# Designing a minibinder against a Nocardiaceae PAS domain

The target comes from a Nocardiaceae protein containing a PAS domain, and may represent just one domain of it. The site combines an exposed strand edge, the neighbouring sheet surface, and nearby loops and helices.

Target sequence: MRSDRATTLHDGSGALAFYNSACSNLLGYDSGELALLGSSAVLHPADTEALADATARAYAALDGSADARLRLVHKDGGAVEVDLELSRVQVGDRRYLLVESTPVAPAA

Starting binder, 87 residues: MEILSVEEVINLLEFLIKKFKVEYLDVDVNDDDDIVRFIITMKNEDDPTNNWYLLVEIEKEDLELLKELIKKLAKKKGKRVRIRNLD

In silico complex, binder last:
């Protein structure tokens, strides 16, 4: 069974370095549009601390992973609740944070 | 965004190609004053709705070397590549 989850990779500064079309679909952006906007505009401002905490937990964990539930902002302004799975990833001498997002299903 | 060396970009590309089974690279180069931005769209030809986008920035002096190394990497991996300069 194949599932293409909304996937991003963030560099050491937190900037978006990589993403897939599932991210665009989740947040209502056109294909490639997120590449022009960058990553910081899509986190709900009330959840800045929650993301920072999850990031710190991923870096501290022995297996390099953590999870969180928080909100992203759709292009139309609405909140999109997601479950995040965060993993730290080493590529050469650079450390990245891999983030996979699954929408939390609203009631029927 | 962190500015990468050519080696770091190639390392990242190799990692992503392997992890996500990329079949095709479409490279758009946006050449600004001091910093060159690459947008690398990695495509599976059997699923045109499922693209992956790699965003990297390098020093302008590394531009032509990185283009050559991307072509060499694609040839080594048996992947097709197209590189376009956006003016």

All structures and binding effects here are computed estimates that only experiments could confirm.

Initially, the binder's third strand pairs with the target between Ala17 and Ser21. Its first helix lies across target Phe18, Val89, Val91 and Tyr96, and its N-terminal loop reaches target Asp11 and Arg94. Every replacement is in the binder, and each mutant is built from and compared with the reference, the best design at that point.

## The paired strand and adjoining helix

Introduced into the binder, L16F, K19E and L55Y give a much poorer predicted affinity. Binder Phe16 adds a contact with target Leu9, while Glu19 loses lysine's faint touch on target Leu98. Binder Tyr55 keeps its backbone bond to target Ala17 but shifts its packing toward Tyr19. The larger rings may disturb the fit, since distant Glu2 on the binder also loses contacts.

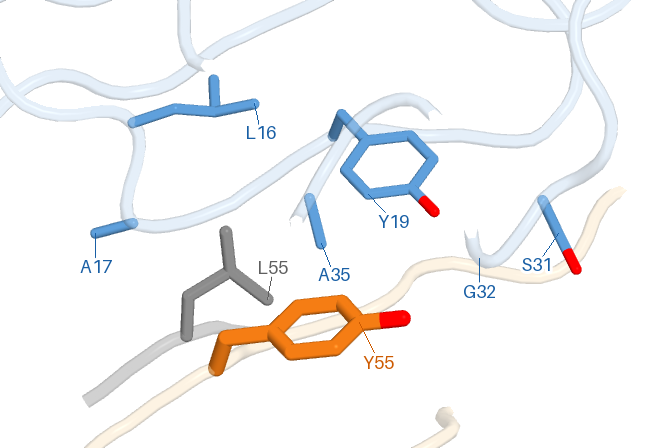
L55Y near target Ala17, Tyr19 and Ala35, with the old side chain gray, the new one orange and target residues blue. Dashes in these pictures mark polar contacts in a single prediction; a bond that most other predictions lack is treated as absent in the text.

Think of N50I, W52Y and Y53D as a predicted upgrade to binding. Binder Asp53 keeps its backbone pairing with target Tyr19 and gains another hydrogen bond to it, giving up Ser31 and Gly32. Binder Tyr52 retains target Phe18 and Asn20 but not Thr7, and Ile50 only grazes target Ser21. Smaller side chains may seat the strand better, though none can be credited alone. All three carry forward in the new reference.

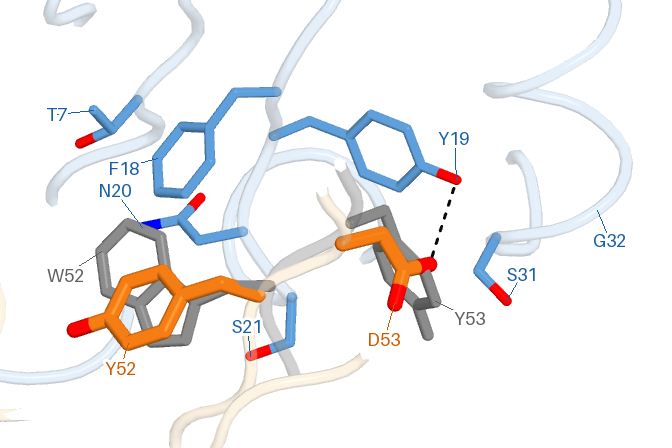
Y53D and W52Y with target Phe18, Tyr19, Asn20 and Ser31.

Once L12I, L16F and L55A are introduced, the modelled interaction weakens sharply. No reliable bound arrangement emerges, so there are no new contacts to read. The original leucines cover separate target patches: Val91 and Tyr96, Phe18, and Ala17, Tyr19 and Ala35, respectively. Reshaping them all at once plausibly removes too much close-fitting hydrophobic surface.

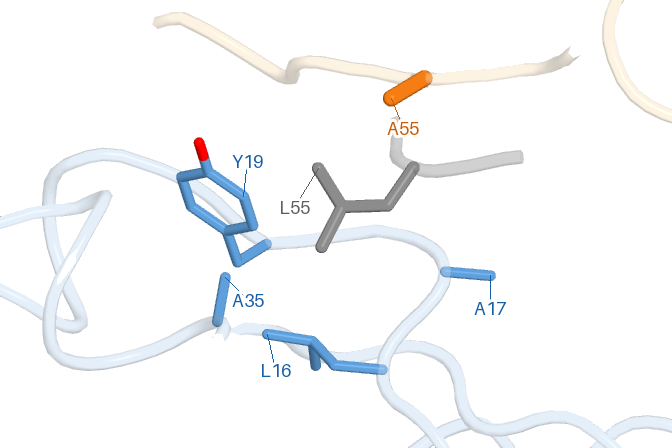
L55A beside target Ala17, Tyr19 and Ala35.

## The N-terminal loop and first helix

With E2L, F20M and D53E, the predicted affinity is severely compromised. Binder Glu2 normally forms a salt bridge with target Arg94 and hydrogen bonds with Asp11 and Gly12. Leucine merely rests against target Asp11 and Ala17, and binder Ile3 loses its backbone bond to Arg94. Binder Met20 keeps target Phe18 and Glu53 keeps Tyr19, making the loop the likelier problem.

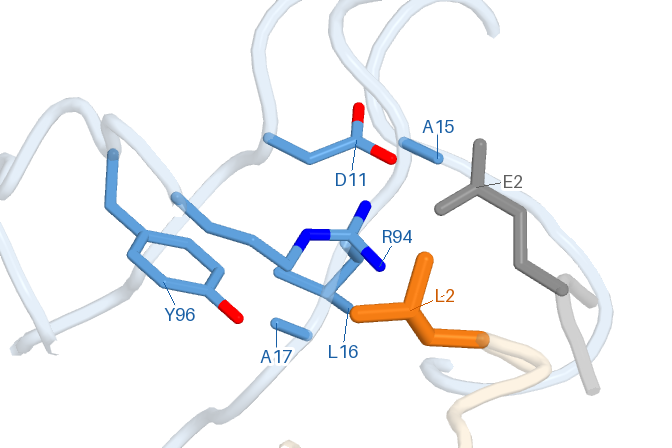
E2L near target Asp11, Ala17 and Arg94, with the old binder overlaid on the new pose.

E2R with F20I counts as a major downgrade to predicted binding. Binder Arg2 finds no lasting partner, and Ile3 again lets go of target Arg94. Binder Ile20 leaves target Thr7 and Phe18 for the target's Met1. Putting a positive charge where glutamate paired with an arginine probably drives the loop away.

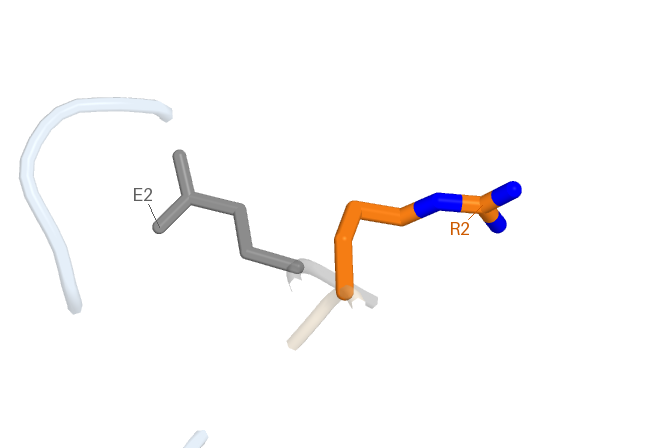
E2R with the old binder overlaid on the new pose and no target residue close enough to draw.

After N11K and F20W go in, the computed interaction persists essentially unaltered. Binder Trp20 covers target Thr7 and Phe18 just as phenylalanine does, suggesting room for a larger ring. Binder Lys11 only brushes target Val91 and Gly92, so its charge probably matters little. The reference stays.

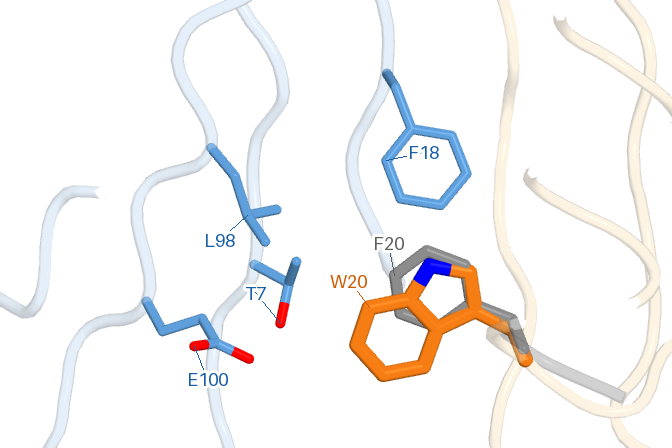
F20W beside target Thr7, Phe18 and Leu98.

The combination of E8F, N11M and D53N gives a lower predicted affinity. Binder Phe8 spreads over target Val91, Arg94 and Tyr96 but sacrifices the Arg94 salt bridge. Binder Met11 settles against target Val91 and Gly92, while Asn53 loses the extra hydrogen bond to target Tyr19. The added nonpolar contact apparently cannot repay the polar losses, which include binder Glu2's bond to target Asp11.

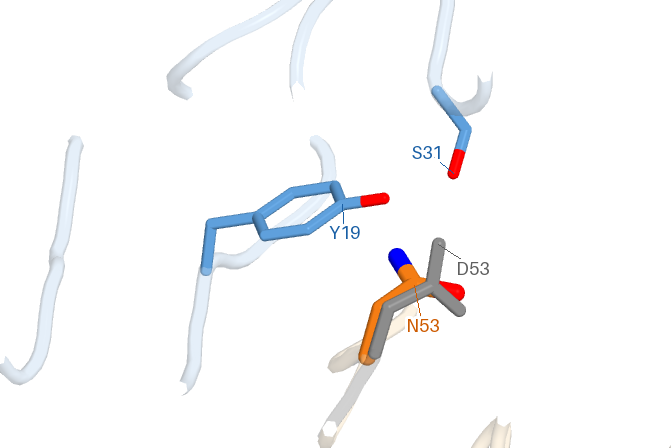
D53N next to target Tyr19 and Ser31.

Read I3L with L12T as a downgrade to modelled binding. Binder Leu3 preserves the backbone bond to target Arg94. Binder Thr12 gains a hydrogen bond to target Tyr96 but no longer reaches Val91. A small polar side chain seems a poor substitute for leucine on this hydrophobic patch, even with a new bond.

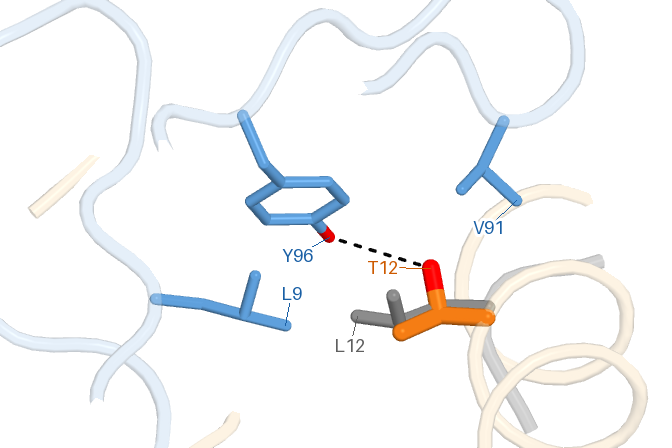
L12T among target Leu9, Val91 and Tyr96.

## Around target Arg94, Tyr19 and Phe18

Once E8D and D53F are introduced, the predicted interaction holds roughly steady, and the reference is kept. Binder Asp8 maintains the salt bridge to target Arg94, so a shorter acid can evidently serve. Binder Phe53 drops the extra hydrogen bond to target Tyr19 but keeps the backbone pairing and lies against Tyr19 and Ser31. That extra bond looks dispensable.

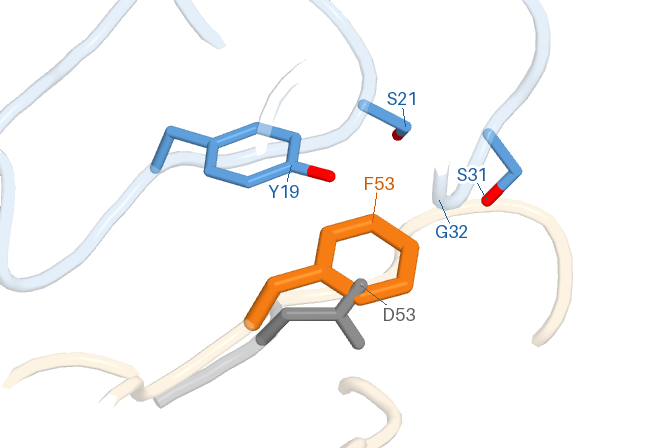
D53F with target Tyr19, Ser21 and Ser31.

Together, E2K, F20W and D53R give a greatly reduced computed affinity. Binder Lys2 sits near target Arg94, turning an attraction into a like-charge encounter. Binder Trp20, tolerated earlier, keeps its contacts, and Arg53 stays paired with target Tyr19 while bonding to Ser31. The charge reversal at position 2 is the leading suspect.

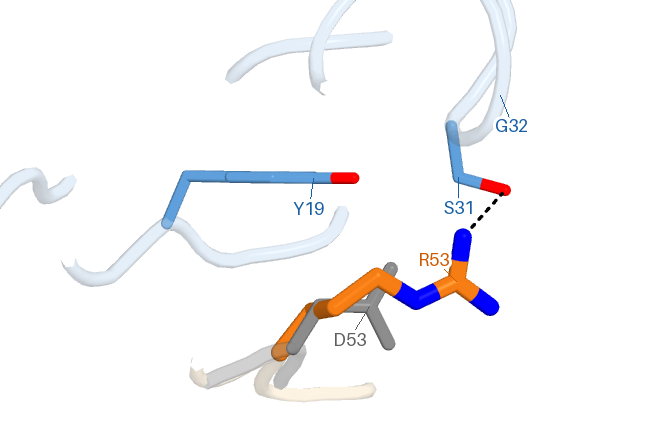
D53R alongside target Tyr19, Ser31 and Gly32.

Think of N11L, L16F and R37L as a step down in predicted binding. Binder Leu11 hardly reaches the target, Phe16 again adds target Leu9, and Leu37 cannot make arginine's hydrogen bond to the backbone of target Ala35. That lost bond or the bulkier ring could be responsible. L16F has now accompanied three setbacks, though never alone.

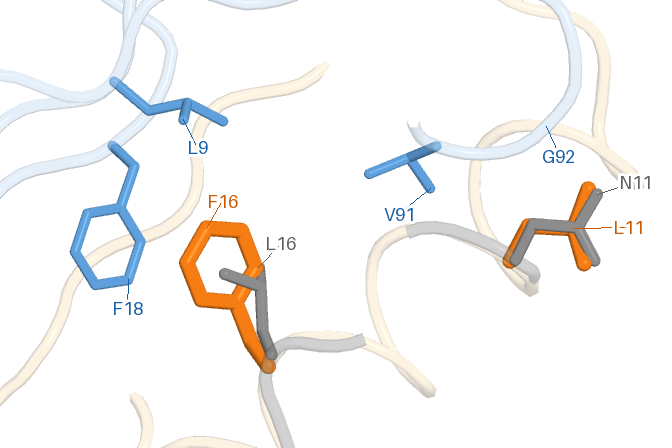
L16F and N11L with target Leu9, Phe18, Val91 and Gly92.

With F20I and Y52M in place, the modelled interaction is about as strong as before, so neither is retained. Binder Ile20 holds target Phe18 this time and exchanges Thr7 for the target's Met1. Binder Met52 keeps target Phe18 and Asn20 and adds Ser3. Neither position seems to require a ring, which points to E2R as the trouble in the earlier F20I mutant.

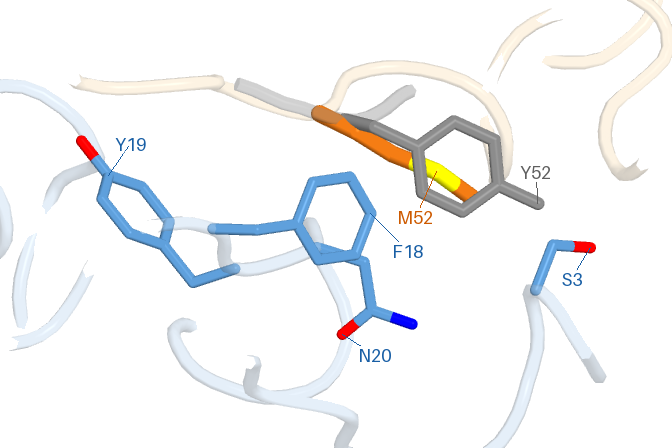
Y52M near target Ser3, Phe18 and Asn20.

Introducing E2L and E8H leaves the predicted affinity compromised. Binder Leu2 touches only target Asp11. Binder His8 contacts target Val91, Arg94 and Tyr96 and hydrogen bonds to Tyr96, yet neither new residue forms a salt bridge. Binder Ile3's backbone bond also goes, suggesting that the acids help hold this segment against target Arg94.

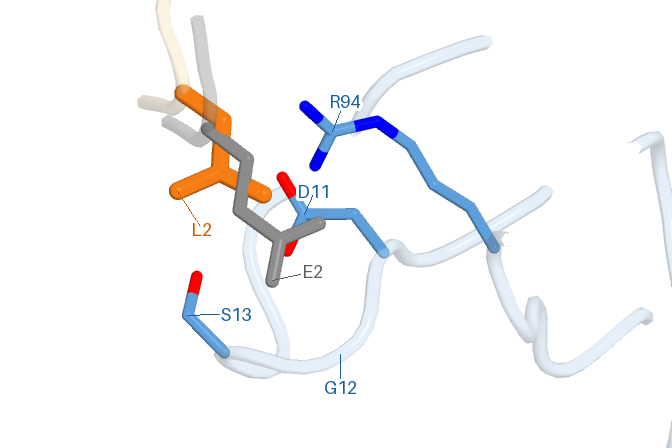
E2L by target Asp11, Gly12 and Arg94.

E2R plus E8K amounts to a steep downgrade in computed binding. The complex can no longer be modelled with any certainty. Both of the binder's acidic partners for target Arg94 have become positive, so repulsion is a reasonable inference, although there are no dependable contacts to check it against.

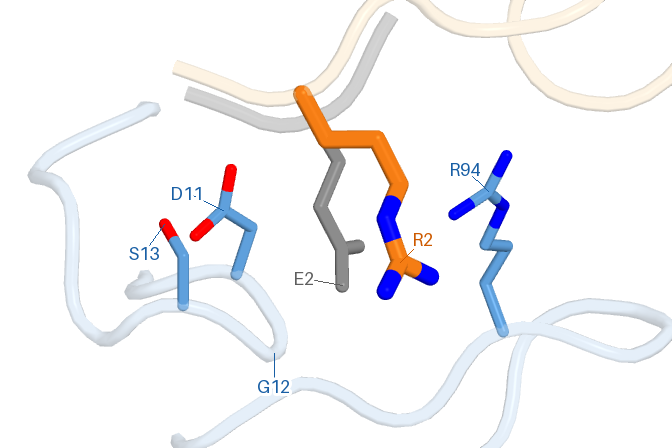
E2R near target Asp11 and Arg94, with the mutant overlaid on the reference's pose.

## Binder loops and strands

Once D33G and D53G are introduced, the predicted interaction is little changed, leaving the reference in place. Binder position 33 has no persistent target contact either way. Binder Gly53 has no side chain to offer target Tyr19, yet the backbone pairing survives. This suggests that the main chain does the essential work here.

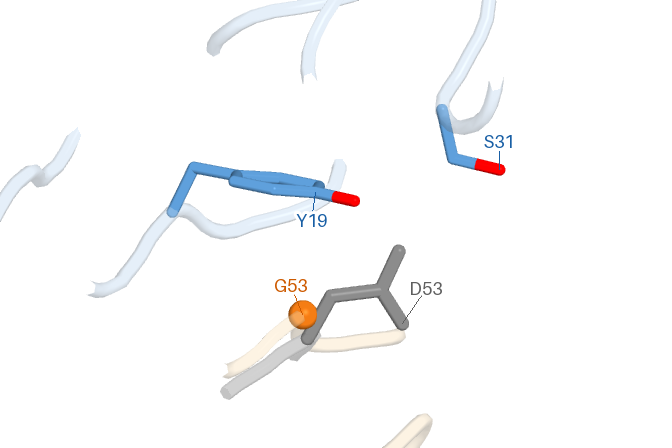
D53G opposite target Tyr19 and Ser31.

A binder carrying E2S, I3V and D53E has a weaker predicted affinity. Its Ser2 only skims target Asp11 and Arg94, and its Val3 loses the backbone bond to Arg94. Binder Glu53 reproduces aspartate's contacts with target Tyr19. The cost therefore probably lies in the loop, where serine is polar but short and uncharged.

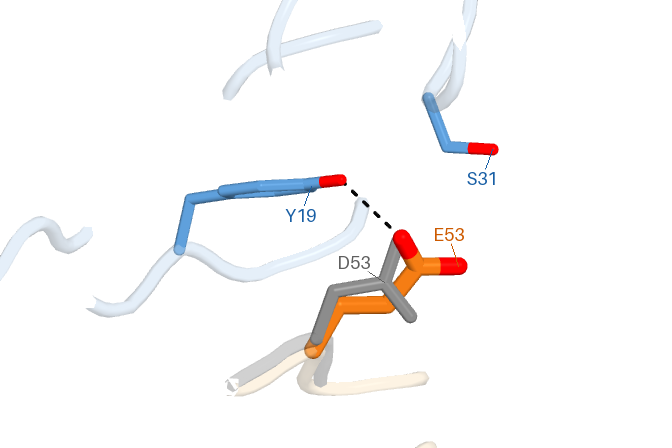
D53E beside target Tyr19 and Ser31.

Think of M1S with F20Y as an upgrade to computed binding. Binder Ser1 trades methionine's contact with target Ala17 for light touches on Asp11, Ser13 and Ala15. Binder Tyr20 keeps target Phe18 but not Thr7, and Glu2 loses its hydrogen bond to target Gly12. These contacts do not explain the gain or show which replacement supplies it. Both carry forward in the new reference.

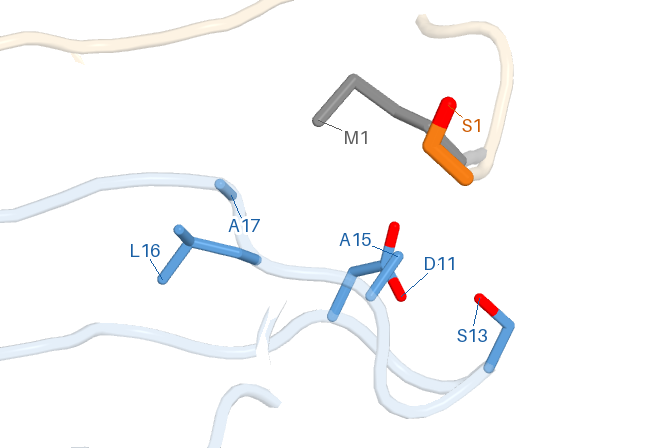
M1S near target Asp11, Ser13, Ala15 and Ala17.

After D26N and K71R are added, the modelled interaction stays about the same, and neither is adopted. Binder position 26 lies in the first strand and position 71 in the second helix. Neither engages the target consistently before or after, which fits the neutral result.

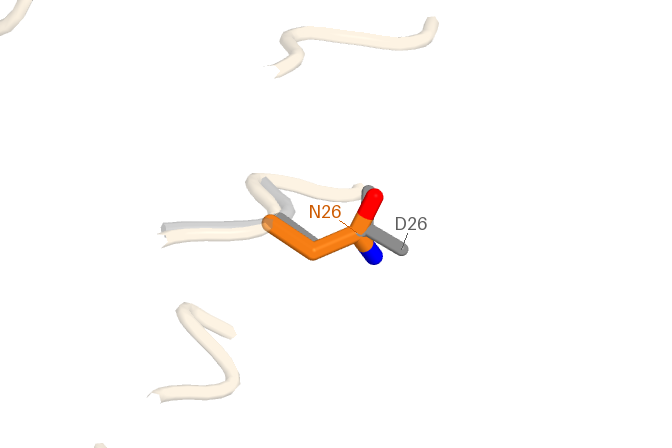
D26N, with no target residue near enough to draw.

Introduced into the binder, E2P and N44D give a diminished predicted affinity. Binder Pro2 still touches target Asp11 but has neither a backbone NH to donate nor a charge for Arg94. The Asp11 hydrogen bond and Arg94 salt bridge both disappear, along with binder Ile3's backbone bond. Binder position 44 stays clear of the target, so proline is the probable cause.

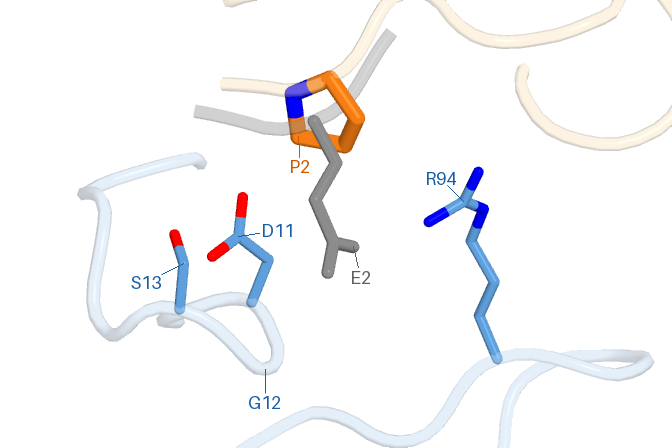
E2P with target Asp11, Gly12, Ser13 and Arg94.

## What this target wants from a binder

The best design overall combines M1S, F20Y, N50I, W52Y and Y53D. It is predicted to bind far better than the starting design, and its interface is modelled with confidence.

Final binder: SEILSVEEVINLLEFLIKKYKVEYLDVDVNDDDDIVRFIITMKNEDDPTINYDLLVEIEKEDLELLKELIKKLAKKKGKRVRIRNLD

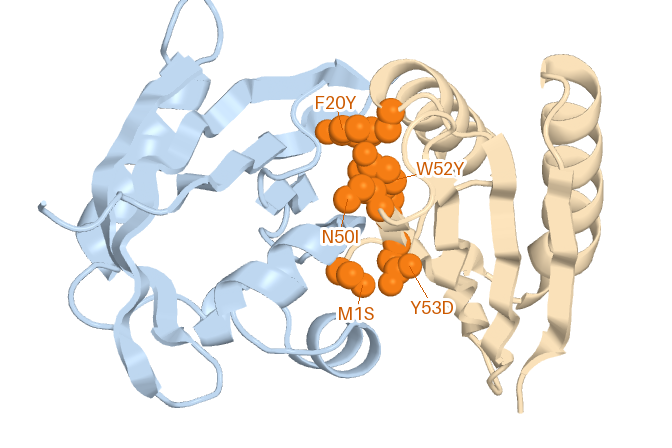
The whole final complex, with the target pale blue, the binder pale orange and side chains that differ from the start as orange spheres.

The predictions favor acidic side chains at binder positions 2 and 8, both facing target Arg94. Every mutant that replaces Glu2 fares worse, even though this glutamate also sits near the like-charged target Asp11. Position 8 accepts aspartate as well as glutamate.

They also favor a hydrophobic helix face, with binder Leu12 and Phe15 over target Val89, Val91 and Tyr96, and Leu16 against target Phe18. Binder positions 20 and 52 accept several sizeable aromatic or nonpolar side chains around Phe18, with tyrosine at both in the best design.

Along the target's strand edge, the models favor preserving the backbone pairing of binder positions 51, 53 and 55 with target Ser21, Tyr19 and Ala17. Leucine suits position 55, while position 53 tolerates anything as small as glycine or as large as phenylalanine in the mutants that hold steady.

Above all, the predictions argue against positive charge near target Arg94, and against trading its salt bridges for extra nonpolar contact. Changing binder Leu12, Leu16 or Leu55 also looks risky, although each was tested only alongside other replacements.